# An antibody against the arginine-bearing face of a diguanylate cyclase domain

An arginine projects from a helix of this target, a diguanylate cyclase domain-containing protein from Gammaproteobacteria. Nearby lie a hydrophobic patch and an acidic turn between strands. The binder was an antibody Fv, altered by one or a few substitutions at a time, each design being built on and compared with the running best. Every structure and every effect on binding described here came from a computer model, with nothing measured.

Target sequence: AHDSLTGLPNRVTFNELLDQSIKLARRDQSKCAVLFIDLDRFKIINDSLGHAAGDLLLVETSRRLRACLAESDVVARFGGDEFVVILN

Starting Fv: VH: QVQLVQSGAEVKKPGSSVKVSCKASGGSVSDGISRTSWVRQAPGQGLEWMGGIFPYFGTANYAQKFQGRVTITADESTSTAYMELSSLRSEDTAVYYCARNIFSGVMAVWGQGTTVTVSS VL: DIQMTQSPSSVSTSVGDRVTITCRASQDINDYLAWYQQKPGKAPKLLIYDATTLQSGVPSRFSGSGSGTDFTLTISTLQPEDFATYYCQQDDSKPWTFGGGTKVDIK

The predicted pose of the binder on its target:
């Protein structure tokens, strides 16, 4: 399942992927990292420029985050203004 | 299944501070990345989110209304989160709940509540 | 802040009735909407998240619908244990805000 605005995995799918990553890391005696990303002043952008501008920011942010990550890494939308990343 | 147990009821005078604890037990490995939120409810009123913390990261977020008066902390070694509210006023009389979020702000597991009464 | 407006504020109803509670957000919150049940003297209990997803252990007579700004909680066949106050809550944008509540009372 994917977030309709950004096309990223949704937060339910993220939990499933995180559980899988943790299990694999434990089995392989390796580590994974989880990053939480909170957009600074997102509320101000919505309040001053409107919801459509906020949506564009979310879409562009998701594109840039995905581009920075390896194929094995996961980025997901965790809430309206929050993203989470698994680095494997 | 995580369970949250809060400290007992408190009676406070105006101008003082209160610190409420919320101890977590049970749960899974992924609970470590879950936020613990604090929500209050004045008598006969609705629910109001005050702020939250990621216990392992120590990073706290606050509702603007409470910025400067509330401090949310966590002690990972005891699996306990704390909310301290300073400069208490009579309108701070409420039941204070801690909750474990799933995802961003969805509060799936709640503590039993701590009644804080502010009176002279 | 995103305002969440619930209606009605209360409803008097009977066991077996269908109950519909609405929640309106002051801006588009996509599907980042949760519903909670609270009985007197007890903590709230999560019923539904992401507008339509039923929390584990919640009876199937509860359902949620809507997206964007307009959301509905439906209890298809009210049971005696369902008399309570219901709250919606958005988690699209901080601060996360709740509706004012809808009290479901026995007629």
């Amino acid at each position: 399942a994917h977030d309709s605005l950004t096309g990223l995995p949704n937060r339910v799918t993220f939990n499933e992927l995180l559980d899988q990553s943790i299990k694999l890391a434990r089995r392989d005696q390796s580590k994974c990292a989880v990053l939480f990303i909170d957009l600074d002043r997102f509320k101000i952008i919505n309040d001053s420029l409107g919801h459509a501008a906020g949506d564009l920011l979310l879409v562009e942010t998701s594109r840039r985050l995905r581009a920075c990550l390896a194929e094995s890494d996961v980025v997901a939308r965790f809430g309206g203004d929050e993203f989470v990343v698994i680095l494997n | 299944q995580v369970q949250l147990v809060q400290s007992g009821a408190e009676v406070k005078k105006p101008g003082s501070s209160v610190k409420v604890s919320c101890k977590a037990s049970g749960g899974s490995v992924s609970d470590g990345i879950s936020r613990t939120s604090w929500v209050r409810q004045a008598p006969g009123q609705g629910l109001e989110w005050m702020g939250g913390i990621f216990p392992y990261f120590g990073t706290a977020n606050y509702a603007q209304k409470f910025q400067g008066r509330v401090t949310i902390t966590a002690d990972e070694s005891t699996s306990t989160a704390y909310m301290e509210l300073s400069s208490l006023r009579s309108e701070d009389t409420a039941v204070y709940y801690c909750a474990r979020n799933i995802f961003s702000g969805v509060m799936a597991v709640w503590g039993q509540g701590t009644t804080v009464t502010v009176s002279s | 802040d995103i305002q969440m407006t619930q209606s009605p504020s209360s409803v008097s109803t009977s066991v077996g009735d269908r109950v519909t509670i609405t929640c309106r957000a002051s801006q588009d919150i996509n599907d980042y909407l949760a519903w909670y049940q609270q009985k007197p003297g007890k903590a709230p209990k999560l019923l539904i998240y992401d507008a339509t997803t039923l929390q584990s252990g919640v009876p199937s007579r509860f359902s949620g619908s809507g997206s964007g700004t307009d959301f509905t909680l439906t209890i298809s066949t009210l049971q005696p244990e369902d008399f309570a106050t219901y709250y919606c809550q958005q988690d699209d944008s901080k601060p996360w805000t709740f509706g004012g509540g809808t009290k479901v009372d026995i007629k």

Binder residues are marked HC (heavy chain) or LC (light chain), and unmarked residues belong to the target. Numbering runs sequentially along each chain and follows no antibody scheme.

In the starting model, that arginine, R11, formed salt bridges with LC D50 and LC D91 and lay against LC Y32 and HC F103. HC I33, HC F54 and HC F57 gathered around F36 in the hydrophobic patch, while LC K94 paired with D38, D81 and E82.

## The CDR3 loops

LC W96S was predicted to be damaging. The tryptophan in CDR-L3 had only grazed E82, yet with serine the model could not place the antibody reliably. So faint a contact does not explain the loss. This position usually lies where the two variable domains meet, and the large ring may have supported the neighboring loops. LC W96 stayed.

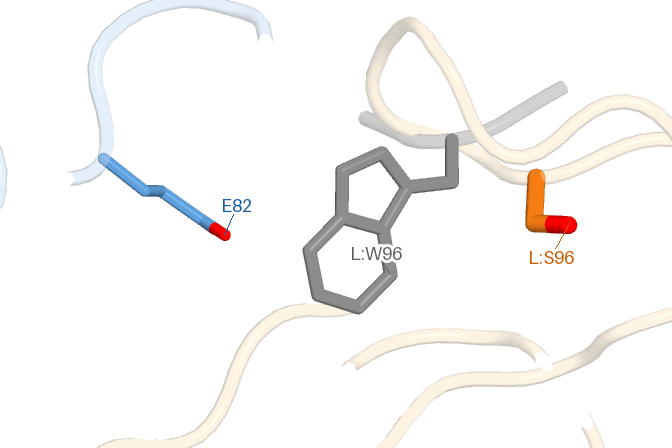
LC W96S near E82, with the old side chain in gray, the new one in orange and target residues in blue. The close-ups each come from a single predicted structure, whose polar contacts are dashed; the text goes by what most predictions agree on, which may be fewer bonds.

HC S104A, in CDR-H3, was computed to be favorable and became the running best. Serine had rested against F78 and hydrogen-bonded to E82. Alanine gave up that bond but stayed against F78 and formed a backbone-to-backbone hydrogen bond with it, while LC D28 lost its bond to H51. A small nonpolar side chain plausibly let the loop settle along the target's strand.

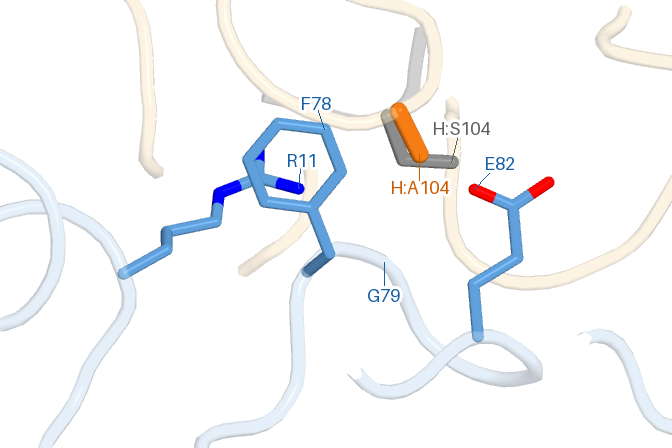
HC S104A with R11, F78, G79 and E82.

LC S93R was predicted to be advantageous and was carried forward. Serine had hardly reached F42 and D81. Arginine lay against F42 and H51, hydrogen-bonded to N46 and formed a salt bridge with D55. In addition, LC D28 regained H51 and LC N30 bonded to S4. A long side chain with a charged tip can serve both aromatic and polar neighbors, which apparently outweighed its closeness to the positive R77.

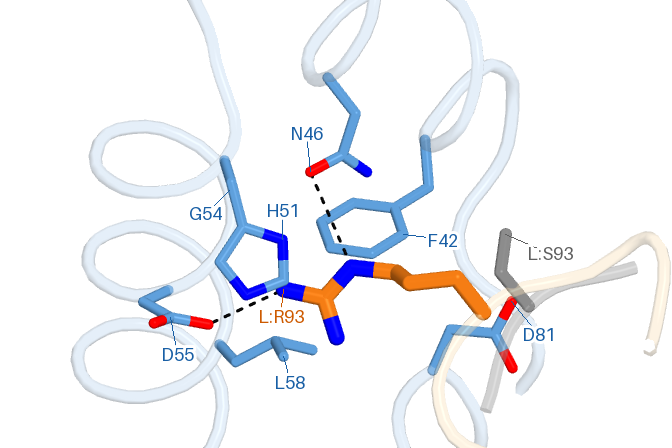
LC S93R with F42, N46, H51, D55 and neighboring residues.

For HC F103W, the computed effect was unfavorable. Phenylalanine had covered R11 and V12, whereas tryptophan met R11, N15 and F78. The backbone bond from HC A104 to F78 disappeared, as did the bonds from LC D28 to H51 and LC R93 to N46. The bulkier ring seems to have displaced the antibody, and phenylalanine was retained.

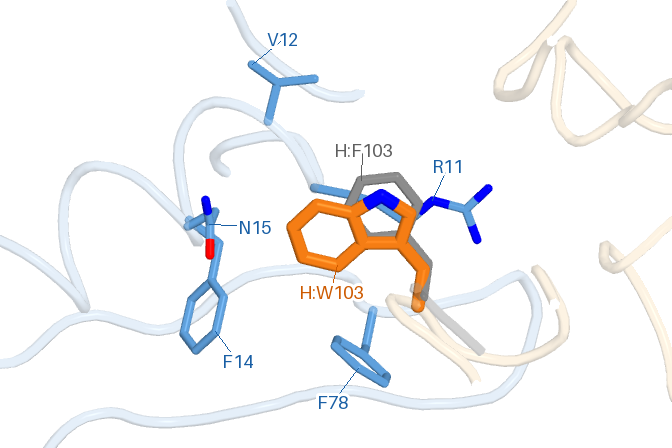
HC F103W with R11, V12, F14, N15 and F78.

Together, LC D28M, LC N30G and LC R93I were predicted to be damaging, and none was kept. Methionine touched H51 without the earlier hydrogen bond, and glycine lost the bond to S4. Isoleucine rested on F42 and K43 but could not replace arginine's polar links to N46 and D55. The backbone bond between LC D91 and G80 also went. Trading polar contacts for nonpolar ones probably hurt, though no single substitution could be blamed.

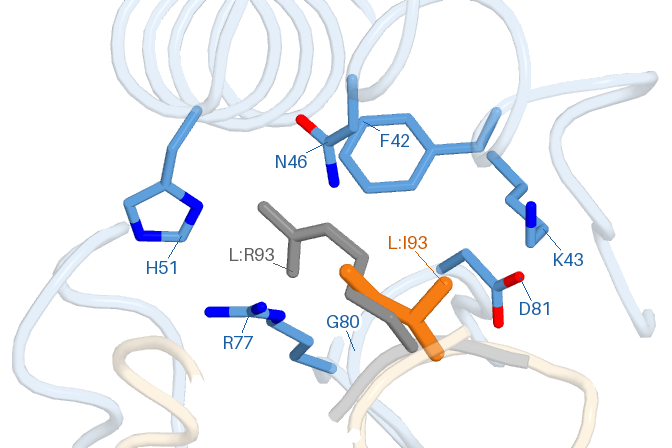
LC R93I with F42, K43, N46, H51 and neighboring residues.

## The surroundings of R11

The pairing of HC G32A with LC Y32L was computed to be favorable, giving a new running best. Neither glycine nor alanine at HC 32 had a persistent target contact. In CDR-L1, tyrosine had bonded to D3 and covered R11, R77, G79 and G80, whereas leucine only brushed R11, R77 and G79. Meanwhile HC F103 reached F78 and HC A104 reached G79. Removing the ring may have let CDR-H3 sit closer, or alanine may have stiffened CDR-H1, but the two were not tested separately.

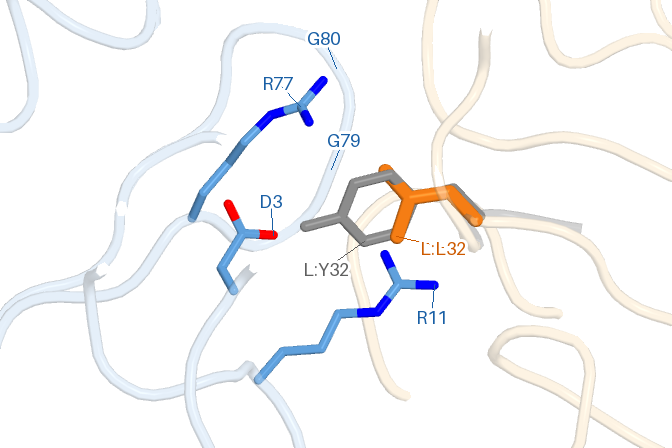
LC Y32L with D3, R11, R77, G79 and G80.

LC D50Y was predicted to be severely damaging and was discarded. The CDR-L2 aspartate had formed a salt bridge with R11, and with tyrosine no dependable binding arrangement emerged. The likely cause was loss of a negative partner for the arginine, perhaps compounded by the bulk of the ring.

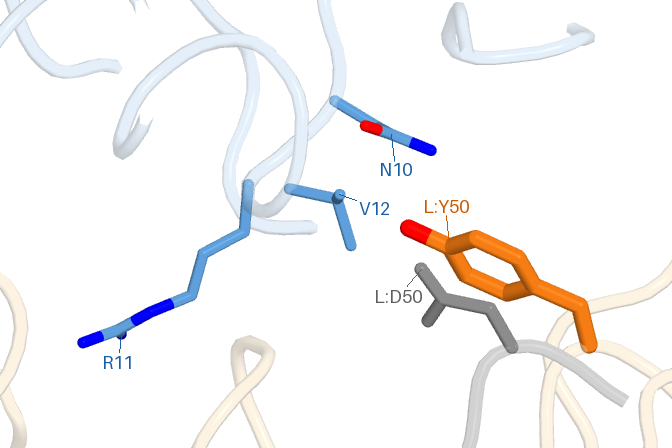
LC D50Y with N10, R11 and V12.

Combining LC Y49G with LC D91T was computed to be strongly unfavorable, so both were dropped. The framework tyrosine had merely skimmed V12, while the aspartate had paired with R11 and made a backbone bond to G80. The position of the antibody became uncertain. Threonine cannot supply the missing charge, although removing a framework ring could also have unsettled the loops.

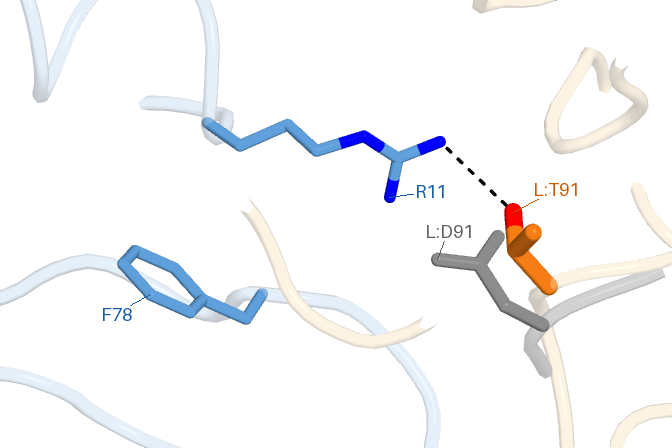
LC D91T with R11 and F78.

## The F36 patch and the light-chain loops

HC F54K, LC D28T and LC T53I were jointly predicted to be advantageous, and all entered the running best. Lysine in CDR-H2 kept phenylalanine's contact with F36 and added a salt bridge to E82. Threonine preserved the backbone bond to H51, and isoleucine came lightly against V12, where the old residue had no lasting contact. Lysine's hydrocarbon stem and charged end suit a boundary between hydrophobic and acidic surfaces, but its share of the gain was not isolated.

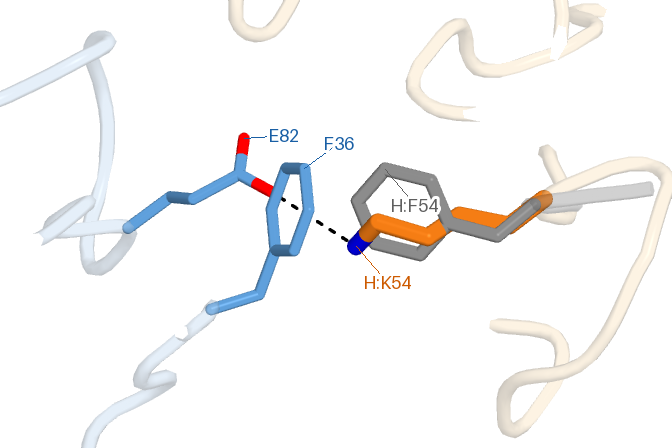
HC F54K with F36 and E82.

HC I33W with HC A60T was predicted to be tolerated, leaving the running best unchanged. Isoleucine had by then touched just F36, while tryptophan spread across F14, L18, V34, F36 and F78. HC 60 made no steady contact in either form. HC K54 left F36 and gained a salt bridge with D38. The patch had room for a large ring, but wider coverage brought no clear computed benefit.

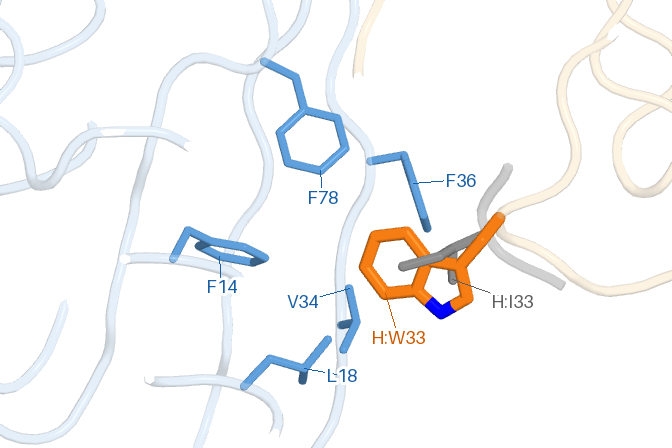
HC I33W with F14, L18, V34, F36 and F78.

The design carrying LC T28D, LC L32F and LC R93S was computed to be highly unfavorable and was set aside. Aspartate still bonded to H51, and phenylalanine covered R11, R77, G79 and G80 much as tyrosine once had, while HC A104 lost G79. Serine abandoned arginine's contacts with N46, H51 and D55. Given the earlier gain from LC S93R, its reversal probably contributed, and the returning ring may have added to the cost.

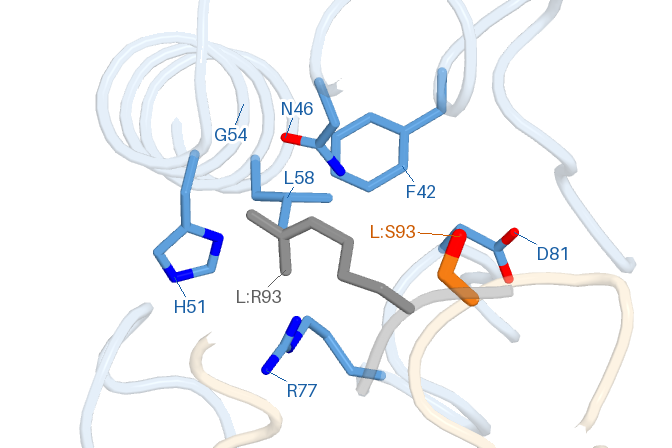
LC R93S with F42, N46, H51, R77 and neighboring residues.

LC L32Q, LC D50Q and LC D91Q together were predicted to be very damaging and were not adopted. Both salt bridges to R11 vanished. LC Q50 bonded instead to N10 and the backbone of H2, while LC Q32 and LC Q91 only grazed D3 and G80, respectively. LC D92 lost its links to R77 and G80, and R11 now met HC S30 and HC S34, suggesting a shifted antibody. Neutral amides appeared to be poor stand-ins for the carboxylates.

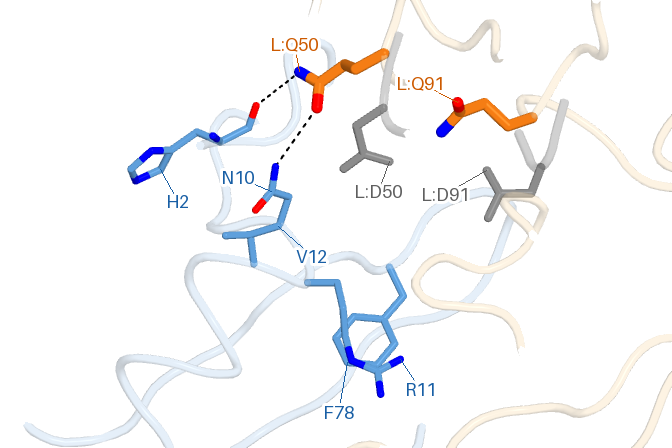
LC D50Q and LC D91Q with H2, N10, R11, V12 and F78.

HC I33W and HC A60T, this time accompanied by HC V106I, were computed to be favorable and formed the new running best. Tryptophan again extended from F36 across F14, L18, V34 and F78, and HC T60 had no steady contact. HC A32 reached F36, HC K54 exchanged F36 for D38, and LC K94 lost D81. Since the pair alone had been neutral, HC V106I made the difference in this setting. Both valine and isoleucine scarcely touched R11, so direct contacts did not explain why.

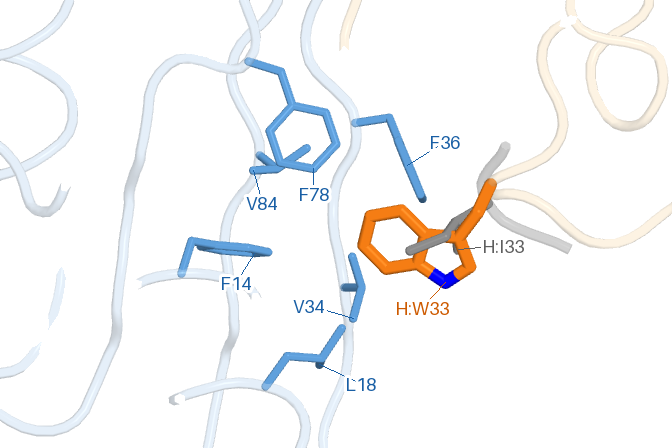
HC I33W with F14, L18, V34, F36, F78 and V84.

## The edge beside R77

LC L32I with LC D92H was predicted to be severely damaging, and neither was retained. Leucine had now been resting against R11, whereas isoleucine only brushed R11 and R77. Histidine kept the backbone bonds to R77 and G80 and hydrogen-bonded to D55 and R77. It removed aspartate's like-charge approach to D55 but also its salt bridge with R77. That lost bridge, a poorer fit of the branched isoleucine, or both could account for the result.

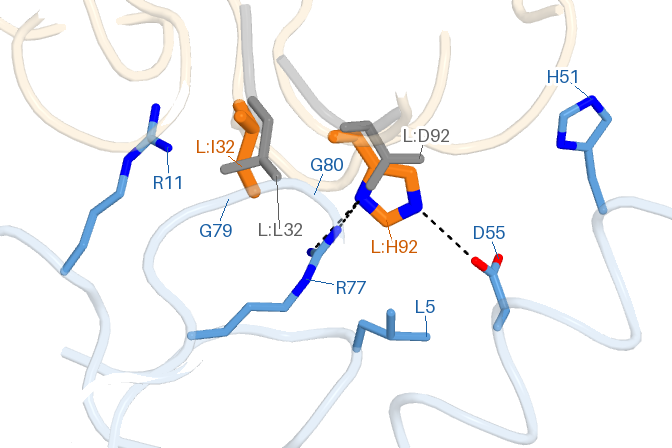
LC D92H and LC L32I with R11, H51, D55, R77 and neighboring residues.

On its own, LC L32Q was computed to be unfavorable, and leucine stayed. Glutamine kept the contact with R11 and added a hydrogen bond to R77, but HC A32 lost F36 and LC I53 lost V12. The new bond may not have repaid the cost of holding a polar amide in this spot.

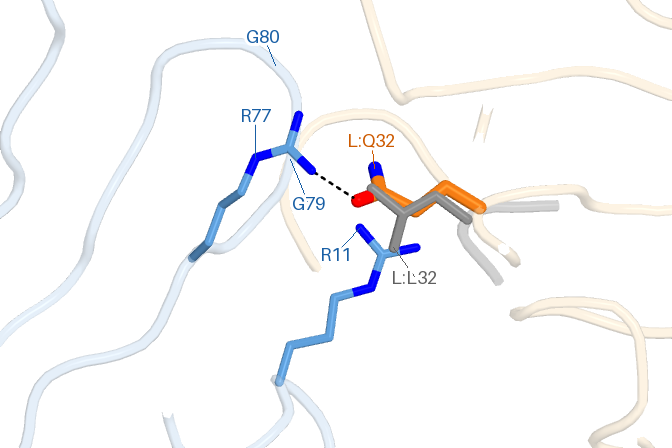
LC L32Q with R11, R77, G79 and G80.

## The interface as a whole

The best design overall carried HC G32A, I33W, F54K, A60T, S104A and V106I, together with LC D28T, Y32L, T53I and S93R. It was predicted to be far more favorable than the start, and its interface was modelled with confidence.

Final Fv: VH: QVQLVQSGAEVKKPGSSVKVSCKASGGSVSDAWSRTSWVRQAPGQGLEWMGGIKPYFGTTNYAQKFQGRVTITADESTSTAYMELSSLRSEDTAVYYCARNIFAGIMAVWGQGTTVTVSS VL: DIQMTQSPSSVSTSVGDRVTITCRASQTINDLLAWYQQKPGKAPKLLIYDATILQSGVPSRFSGSGSGTDFTLTISTLQPEDFATYYCQQDDRKPWTFGGGTKVDIK

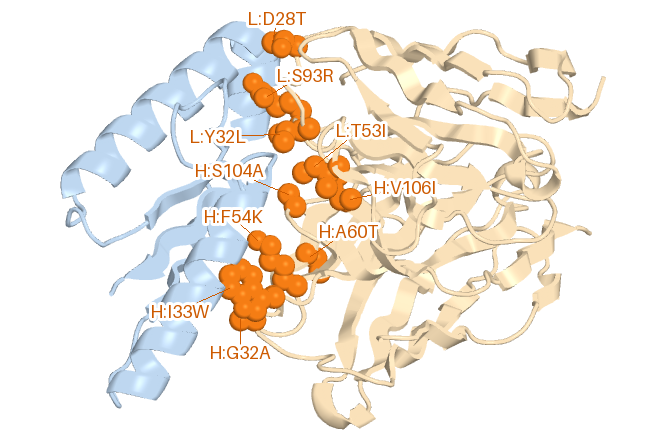
The final complex, with the target in pale blue, the binder in pale orange and side chains that differ from the start as orange spheres.

The predictions favored surrounding R11 with acidic side chains at LC 50 and LC 91, phenylalanine at HC 103 and leucine at LC 32. They preferred a small alanine at HC 104 beside F78, and arginine at LC 93 to reach F42, N46, H51 and D55. With support only from combined substitutions, they also favored aspartate at LC 92 facing R77, lysine at HC 54 facing D38 and E82, and tryptophan at HC 33 over the F36 patch when HC I106 accompanied it.

They argued against neutralizing the partners of R11, enlarging HC 103 to tryptophan, placing glutamine at LC 32, or shrinking LC W96 to serine, however modest that ring's contact with the target appeared.